# Fitting a Nanobody to an ArsR Family Regulator

A surface that sets greasy side chains beside charged ones poses two chemical problems at once. A binder must shield the nonpolar patch from water while offering partners to any charges it covers. Such was the site on this target, an ArsR family DNA-binding transcriptional regulator from Rhodobacterales, and the binder was a nanobody.

Target sequence: MTTRIDTAPEDTETDAVFAALAHTSRRRMLDHVRDTPGITVGALAAKFDTSRITVLNHLSVLTDAGLILSEKDGRTRKLFLNAAPMHAIQRRWIDAYGAYWAEQTLTLKDLAEAAFYSSNKDQTS

Starting nanobody: QVQLQESGGGLVQAGGSLRLSCAASGRTFRFLDMGWFRQAPGKEREFVATIYSVGGDTYYTDSVKGRFTISRDNAKNTVYLQMNSLKPDDTAVYYCAARFETDSYRLYESDFEYWGQGTQVTVSS

The predicted pose of the binder on its target:
């Protein structure tokens, strides 16, 4: 088994998602695919006023990051949004922060009530 | 911009085999229909084989069917031409060519936008 470097496999996949999202044109491409599930590569490229190779390079970045899936339909490639990588980010950081914040609010309320009526001790973290 | 570089040419006796390789630059290889063309001295360049990006279908000119096999490795950005049962008539400069994927099965040379510099194949009797 190889020794870990500072990048675990899931961190590498997460880095690719963030890098893919860090470009305006790629976010617009995702919006188009979301709004038109099954859009062809040609139809998607037509939405942009840049070279076809530039659009296809962006599409490769999105596909490599797992954000776009494709299915063969004869000689055409139909594109679909894959929400799973963004759901993973939401669950790891956004949902966890929401739960953490809710816990902190309840704790402050509990401490204020305890200080008002008695010397109840805090819970340790 | 896609750059193509052929390798694997050389001198071989009739009945022998050679494997040509063509490496493509950039991130768009998965969207390219790849083909091989050849030009014998004093003749026009002619189509040999193609492999389509969508579905990986292959097509061959009649004179090479059953003897030549085209394949691709998208992870290595490389297309191959395995040439078996070589004949002196196969002597030519072999060119790798690429075009962006299309709905058409048409294989006109004019549809291919990117070309390698060619590799010499010589088949002696």
């Amino acid at each position: 088994m190889t020794t870990r470097i500072d990048t675990a496999p899931e961190d590498t996949e997460t880095d690719a998602v963030f890098a893919a999202l860090a470009h305006t044109s790629r976010r617009r491409m995702l919006d188009h695919v979301r709004d038109t599930p099954g859009i062809t590569v040609g139809a998607l490229a037509a939405k942009f006023d840049t070279s076809r190779i530039t659009v296809l390079n962006h599409l490769s970045v999105l596909t490599d990051a797992g954000l776009i899936l494709s299915e063969k339909d004869g000689r055409t490639r139909k594109l679909f949004l894959n929400a799973a990588p963004m759901h993973a980010i939401q669950r790891r950081w956004i949902d966890a922060y929401g739960a953490y914040w809710a816990e902190q609010t309840l704790t402050l309320k509990d401490l204020a009530e305890a200080a008002f009526y008695s010397s109840n001790k805090d819970q340790t973290s | 911009q896609v750059q193509l570089q052929e390798s694997g040419g050389g001198l071989v006796q009739a009945g022998g085999s050679l494997r040509l390789s063509c490496a493509a630059s950039g991130r768009t290889f998965r969207f390219l229909d790849m083909g091989w063309f050849r030009q014998a001295p004093g003749k026009e360049r002619e189509f040999v084989a193609t492999i389509y990006s969508v579905g990986g279908d292959t097509y061959y000119t009649d004179s090479v069917k059953g003897r030549f096999t085209i394949s691709r490795d998208n992870a290595k950005n490389t297309v191959y031409l395995q040439m078996n049962s070589l004949k002196p008539d196969d002597t030519a400069v072999y060119y790798c060519a690429a075009r962006f994927e299309t709905d058409s099965y048409r294989l006109y040379e004019s549809d291919f936008e990117y070309w390698g510099q060619g590799t010499q194949v010589t088949v002696s009797s």

Every structure and every judgment of binding here came from computation, with nothing measured. Residues are numbered sequentially along each chain, without an antibody numbering scheme. Mutations were always in the binder, and each candidate was built from, and compared with, the current lead.

## D33R

D33R reversed a charge in CDR1. The starting design had no reliable placement on the target, so D33 had no assignable partners. Provided D33R was present, the binder's hold was predicted to loosen. The placement remained uncertain, leaving no structural explanation.

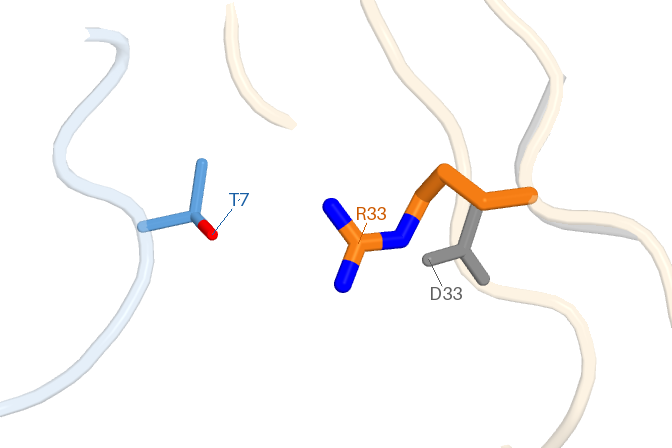
D33R near target T7, with the old binder laid onto the new pose, the old side chain gray, the new one orange and target residues blue. In every panel, a dashed line is a polar contact in that particular model; only those that persist from model to model count as bonds in the text.

## S53E

S53E replaced a small CDR2 serine, also without known partners, with a longer acid. If S53E was introduced, predicted binding weakened. This candidate could not be placed reliably either, and the starting design remained the current lead.

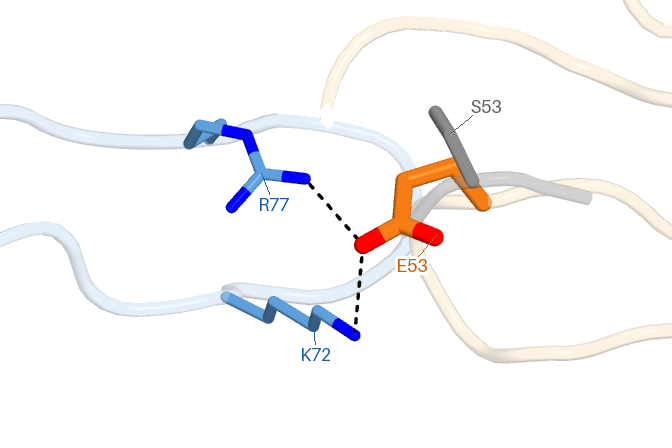
S53E with target K72 and R77.

## S104E

S104E put an acid in CDR3, at another serine whose contacts were unknown. With S104E, the binder was expected to bind more tightly, and this became the current lead. The model now settled on the target, although E104 made no lasting contact. The site's positive charge may have favored an acid nearby, but the contacts did not explain the gain.

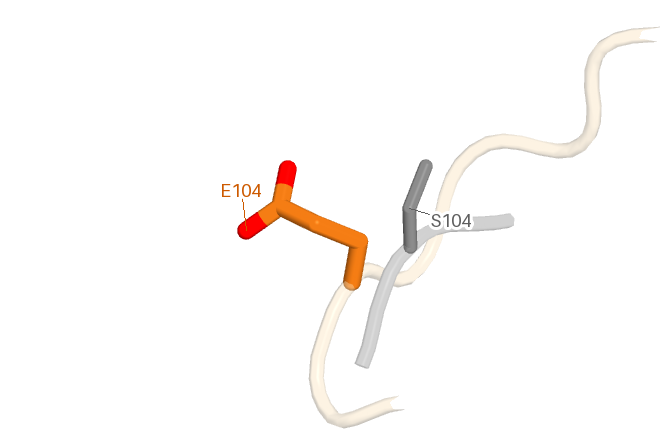
S104E, with no target residue close enough to draw.

## D103S

D103S removed a CDR3 carboxylate that hydrogen-bonded to target T76. Provided D103S was present, the modelled hold loosened greatly. The candidate lost its defined placement, suggesting that, at this stage, the interface depended on that bond or charge.

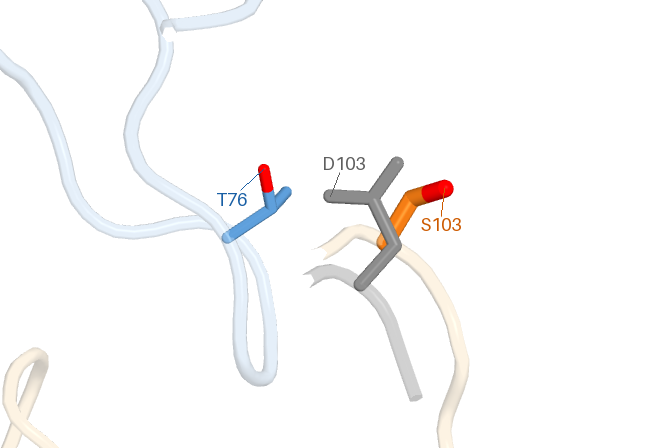
D103S with target T76.

## F31M, Y52F and F100V

Three aromatics changed together. F31 in CDR1 had rested against target L56, L59, S60 and R77, Y52 in CDR2 against R75, and F100 in CDR3 against R52, I53 and L56. If these mutations were introduced, predicted binding weakened. No dependable complex emerged. Losing two rings around target L56 was a plausible cause, though no single mutation could be blamed.

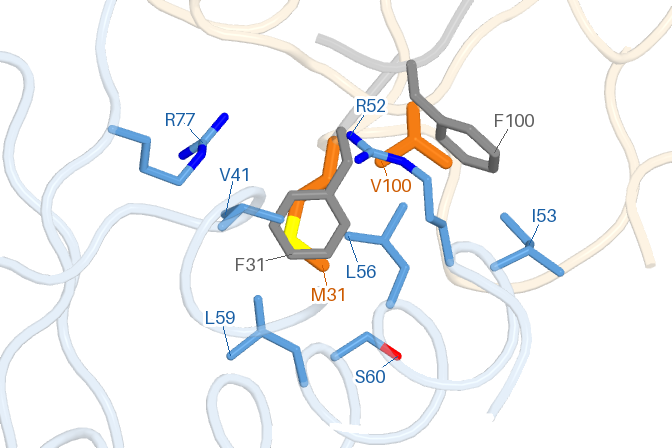
F31M and F100V with target residues including I53, L56, L59 and R77.

## T28I

T28I exchanged a hydroxyl for more hydrocarbon in CDR1, where threonine lay against target L56 and N57. With T28I, the binder was expected to bind far more tightly, and the mutation was carried forward. Isoleucine kept both neighbors and also reached target I53. It probably buried more of the helix's nonpolar face while preserving threonine's branched shape.

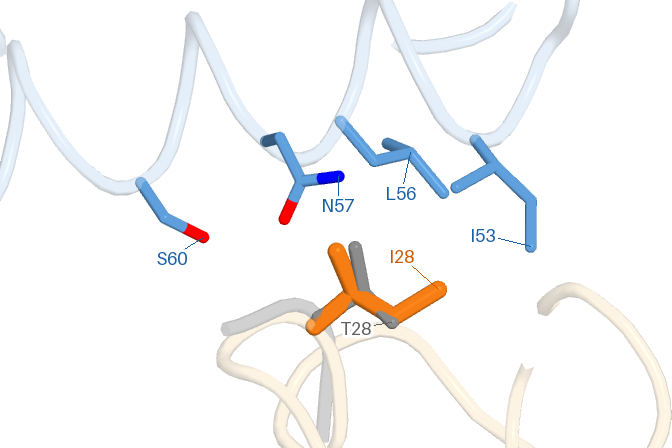
T28I with target I53, L56, N57 and S60.

## F100M

F100M replaced the ring lying against target R52, I53 and L56 with a flexible chain. Provided F100M was present, the hold was predicted to loosen. Methionine touched the same residues, so the contacts alone gave no reason. A broad, rigid ring may simply have covered them better.

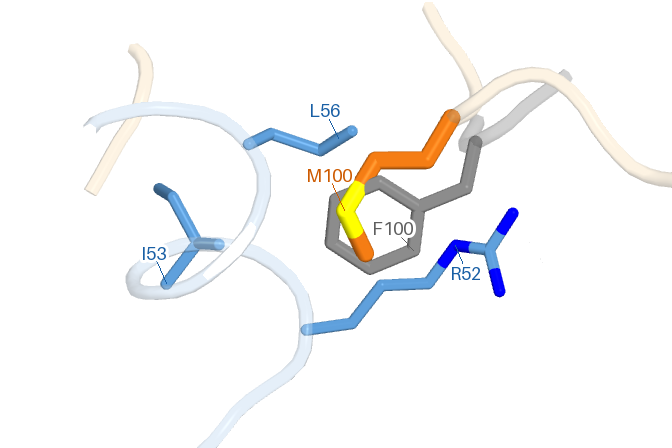
F100M with target R52, I53 and L56.

## D103S, Y105D and Y108G

These mutations all fell in CDR3. D103 now only grazed target R75, Y105 leaned on that arginine, and Y108 had no persistent partner. If all three were introduced, predicted binding improved, giving a new current lead.

S103 lay against R75 and shared a backbone hydrogen bond with it, D105 formed a salt bridge to it, and G108 stayed out of contact. Pairing an acid with the arginine was a likely benefit, but the credit belonged to the set. D103S, costly earlier, was tolerated in this new context.

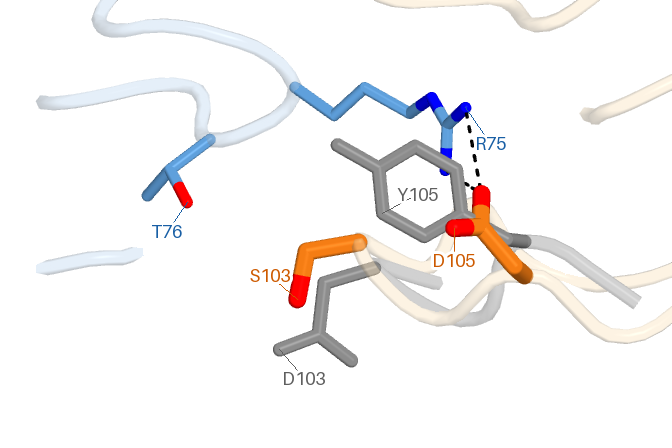
D103S and Y105D with target R75 and T76.

## Y52L, G55N and Y114A

In CDR2, Y52 rested on target R75 and G55 brushed K72 and G74, while Y114 in CDR3 skimmed I53. With these three mutations, the binder was expected to bind less tightly. L52 still met R75, N55 hydrogen-bonded to the backbone of G74, and A114 fell out of contact. Binder D57 and Y59 both lost their contact with R75, which may have outweighed the new bond.

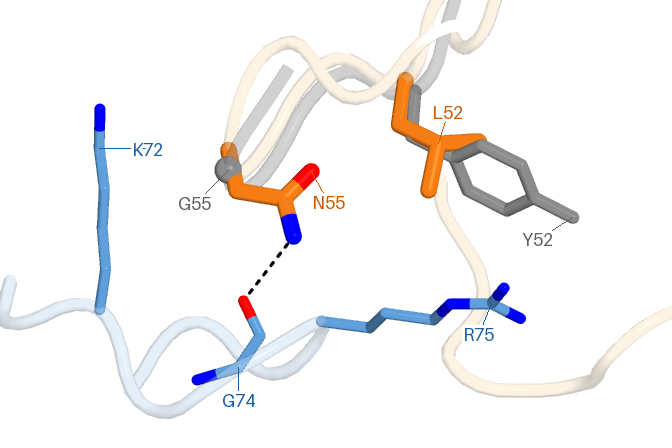
G55N and Y52L with target K72, G74 and R75.

## S53Y, D57Q and E104Q

This candidate enlarged S53, which hydrogen-bonded to target R77, and neutralized two acids: D57, salt-bridged to R75, and E104, at the fringe of R75. Provided these mutations were present, the predicted hold loosened sharply. The binder no longer had a trustworthy position. Crowding and lost charge attraction were both plausible, and could not be separated.

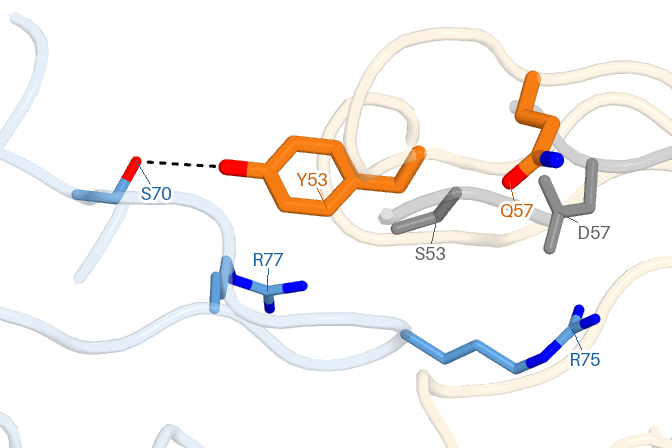
S53Y and D57Q with target S70, R75 and R77.

## I28L

I28L moved a branch point in the side chain that contacted target I53, L56 and N57. If I28L was introduced, predicted binding weakened greatly. Leucine missed I53, as threonine had. Binder R27 also lost its backbone hydrogen bond to target S60, and binder Y59 and S103 their packing with R75. Shape evidently mattered as well as hydrophobicity.

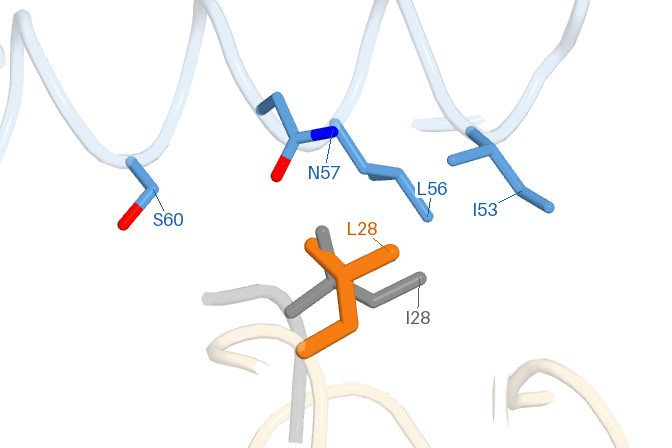
I28L with target I53, L56, N57 and S60.

## S103D

S103D restored the original aspartate where serine had packing and a backbone hydrogen bond with target R75. With S103D, the binder was expected to bind about as tightly, and the current lead kept its serine. D103 retained the packing without the bond. The earlier CDR3 gain therefore probably came from Y105D, Y108G or both.

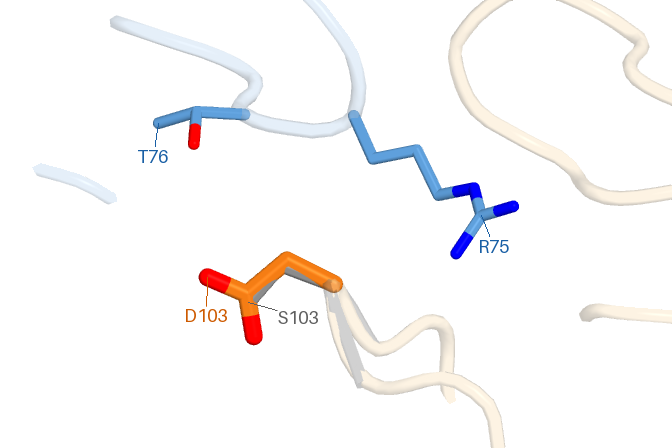
S103D with target R75 and T76.

## Y114L

Y114L removed a ring that made only glancing contact with target I53. Provided Y114L was present, the hold was predicted to loosen. Leucine had no stable partner. Binder R30 gained packing and a hydrogen bond at target S60, but binder S103 lost its packing with R75, hinting that the tyrosine helped position CDR3.

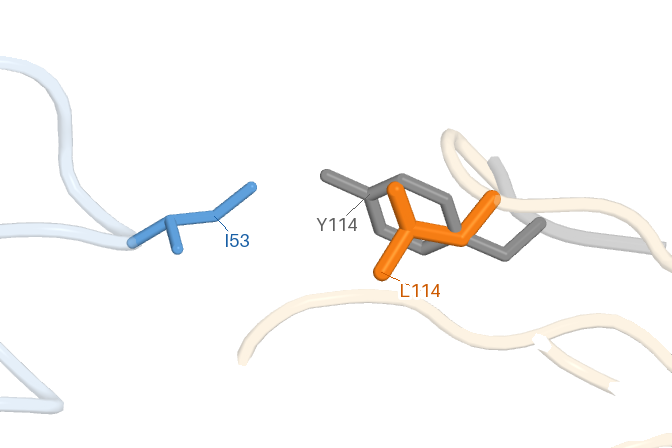
Y114L with target I53.

## R30N, D105E and Y114L

R30 in CDR1 had a salt bridge to target D64 and a backbone hydrogen bond with R77. D105 paired with R75, and Y114 skimmed I53. If these mutations were introduced, predicted binding weakened.

N30 kept only the backbone bond, E105 kept its salt bridge and added packing, and L114 lost contact. Binder R27 gained contacts with target S60 and V61. The missing D64 bridge may have hurt, but Y114L had already been unfavorable alone.

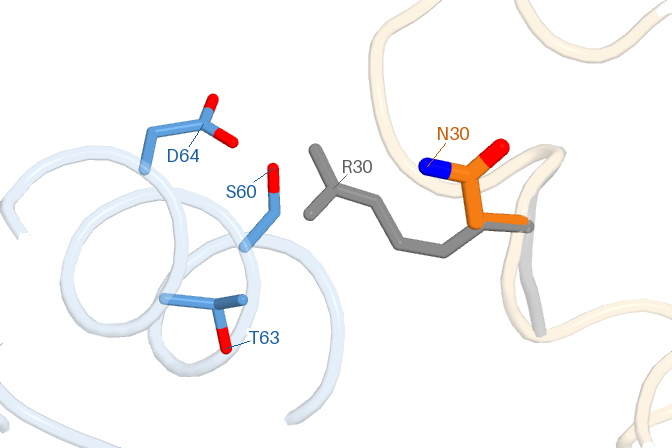
R30N with target S60, T63 and D64.

## S103R

S103R put a long cation in place of the serine that lay against target R75 and hydrogen-bonded with it. With S103R, the binder was expected to bind less tightly. R103 found a salt bridge to target D73 and a hydrogen bond to T76, and binder Y114 settled against I53. However, binder D57 lost its bridge to R75. The new cation perhaps disturbed the network around that arginine.

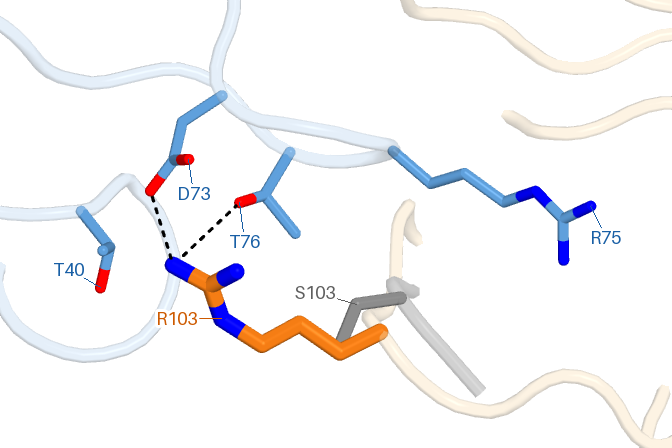
S103R with target T40, D73, R75 and T76.

## F31L, Y52E and F100Y

F31 covered target L56, L59, S60 and R77, Y52 met R75, and F100 covered R52, I53 and L56. Provided these three mutations were present, the modelled hold loosened greatly. The complex became too uncertain to assign contacts. Lost ring surface or a hydroxyl on the nonpolar patch could have contributed, but neither was isolated.

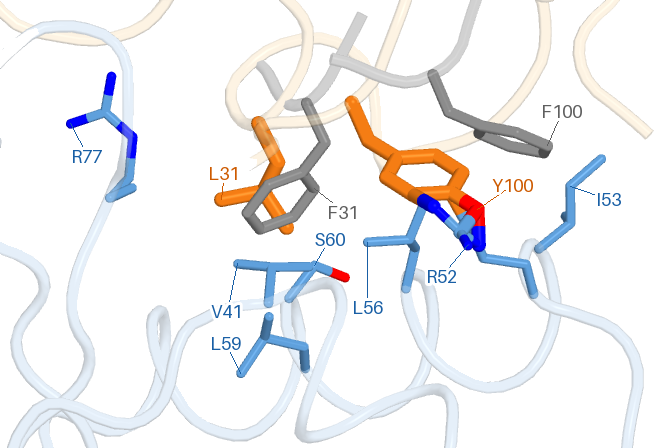
F31L and F100Y with target residues including I53, L56, L59 and R77.

## Y114A

Y114A cut the tyrosine at the edge of target I53 down to a methyl group. If Y114A was introduced, predicted binding weakened. Alanine lost the contact and, although binder R27 gained packing with target S60, binder S103 again lost its packing with R75. The parallel with leucine supported an indirect, structural role for Y114.

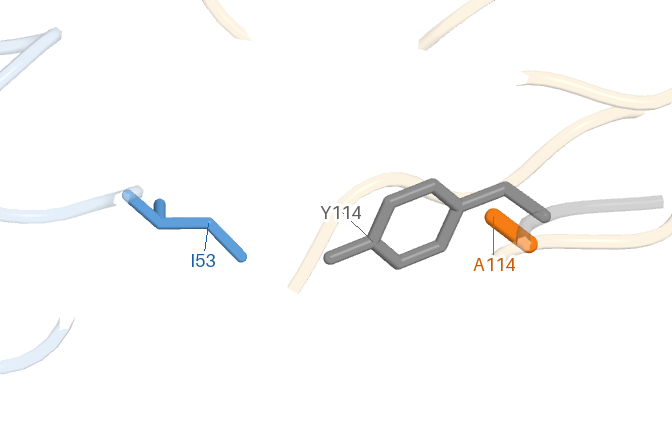
Y114A with target I53.

## S53R

S53R replaced the serine hydrogen-bonded to target R77 with arginine. With S53R, the binder was expected to bind far less tightly. It could no longer be placed with confidence. Repulsion from target K72 and R77 was possible, but glutamate and tyrosine had also appeared in weaker candidates, so limited room was the more general inference.

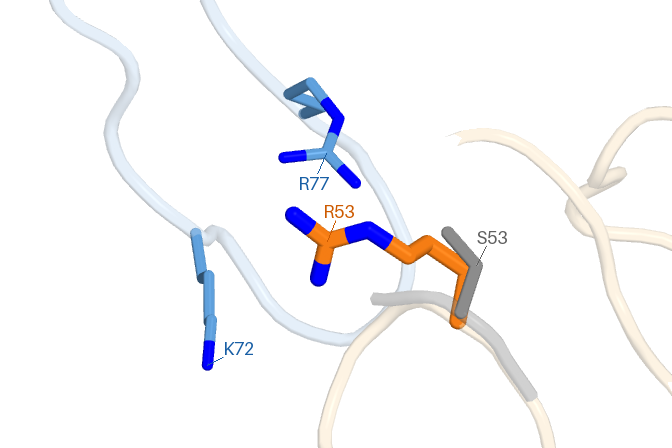
S53R with target K72 and R77, the variant laid onto the earlier design's pose.

## What the target asks of a binder

The best design carried T28I, D103S, S104E, Y105D and Y108G. It had a confidently modelled interface and was predicted to bind far better than the start.

Final nanobody: QVQLQESGGGLVQAGGSLRLSCAASGRIFRFLDMGWFRQAPGKEREFVATIYSVGGDTYYTDSVKGRFTISRDNAKNTVYLQMNSLKPDDTAVYYCAARFETSEDRLGESDFEYWGQGTQVTVSS

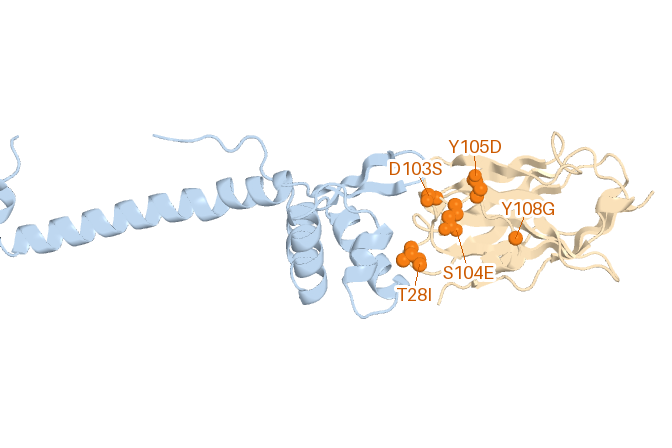
The whole final complex, with the target pale blue, the binder pale orange and side chains that differ from the start as orange spheres.

On the helical patch around target I53 and L56, the predictions favored closely fitted hydrophobic side chains: isoleucine specifically at binder position 28, phenylalanine at 100 and, less directly tested, phenylalanine at 31. Binder R27 and R30 bordered this patch with salt bridges to target D64.

Around target R75 and R77, they favored acids and hydrogen-bonding groups. Binder D57 and D105 paired with R75, flanked by Y52 and Y59, while E101 and the small S53 engaged R77, and V54 lay along the same stretch. Position 103 accepted serine or aspartate once the other mutations were in place. E104 and Y114 were favored despite little direct contact.

The predictions argued against arginine at 53 or 103, leucine at 28, trading away the interface rings, and new contacts gained at the expense of those around target R75.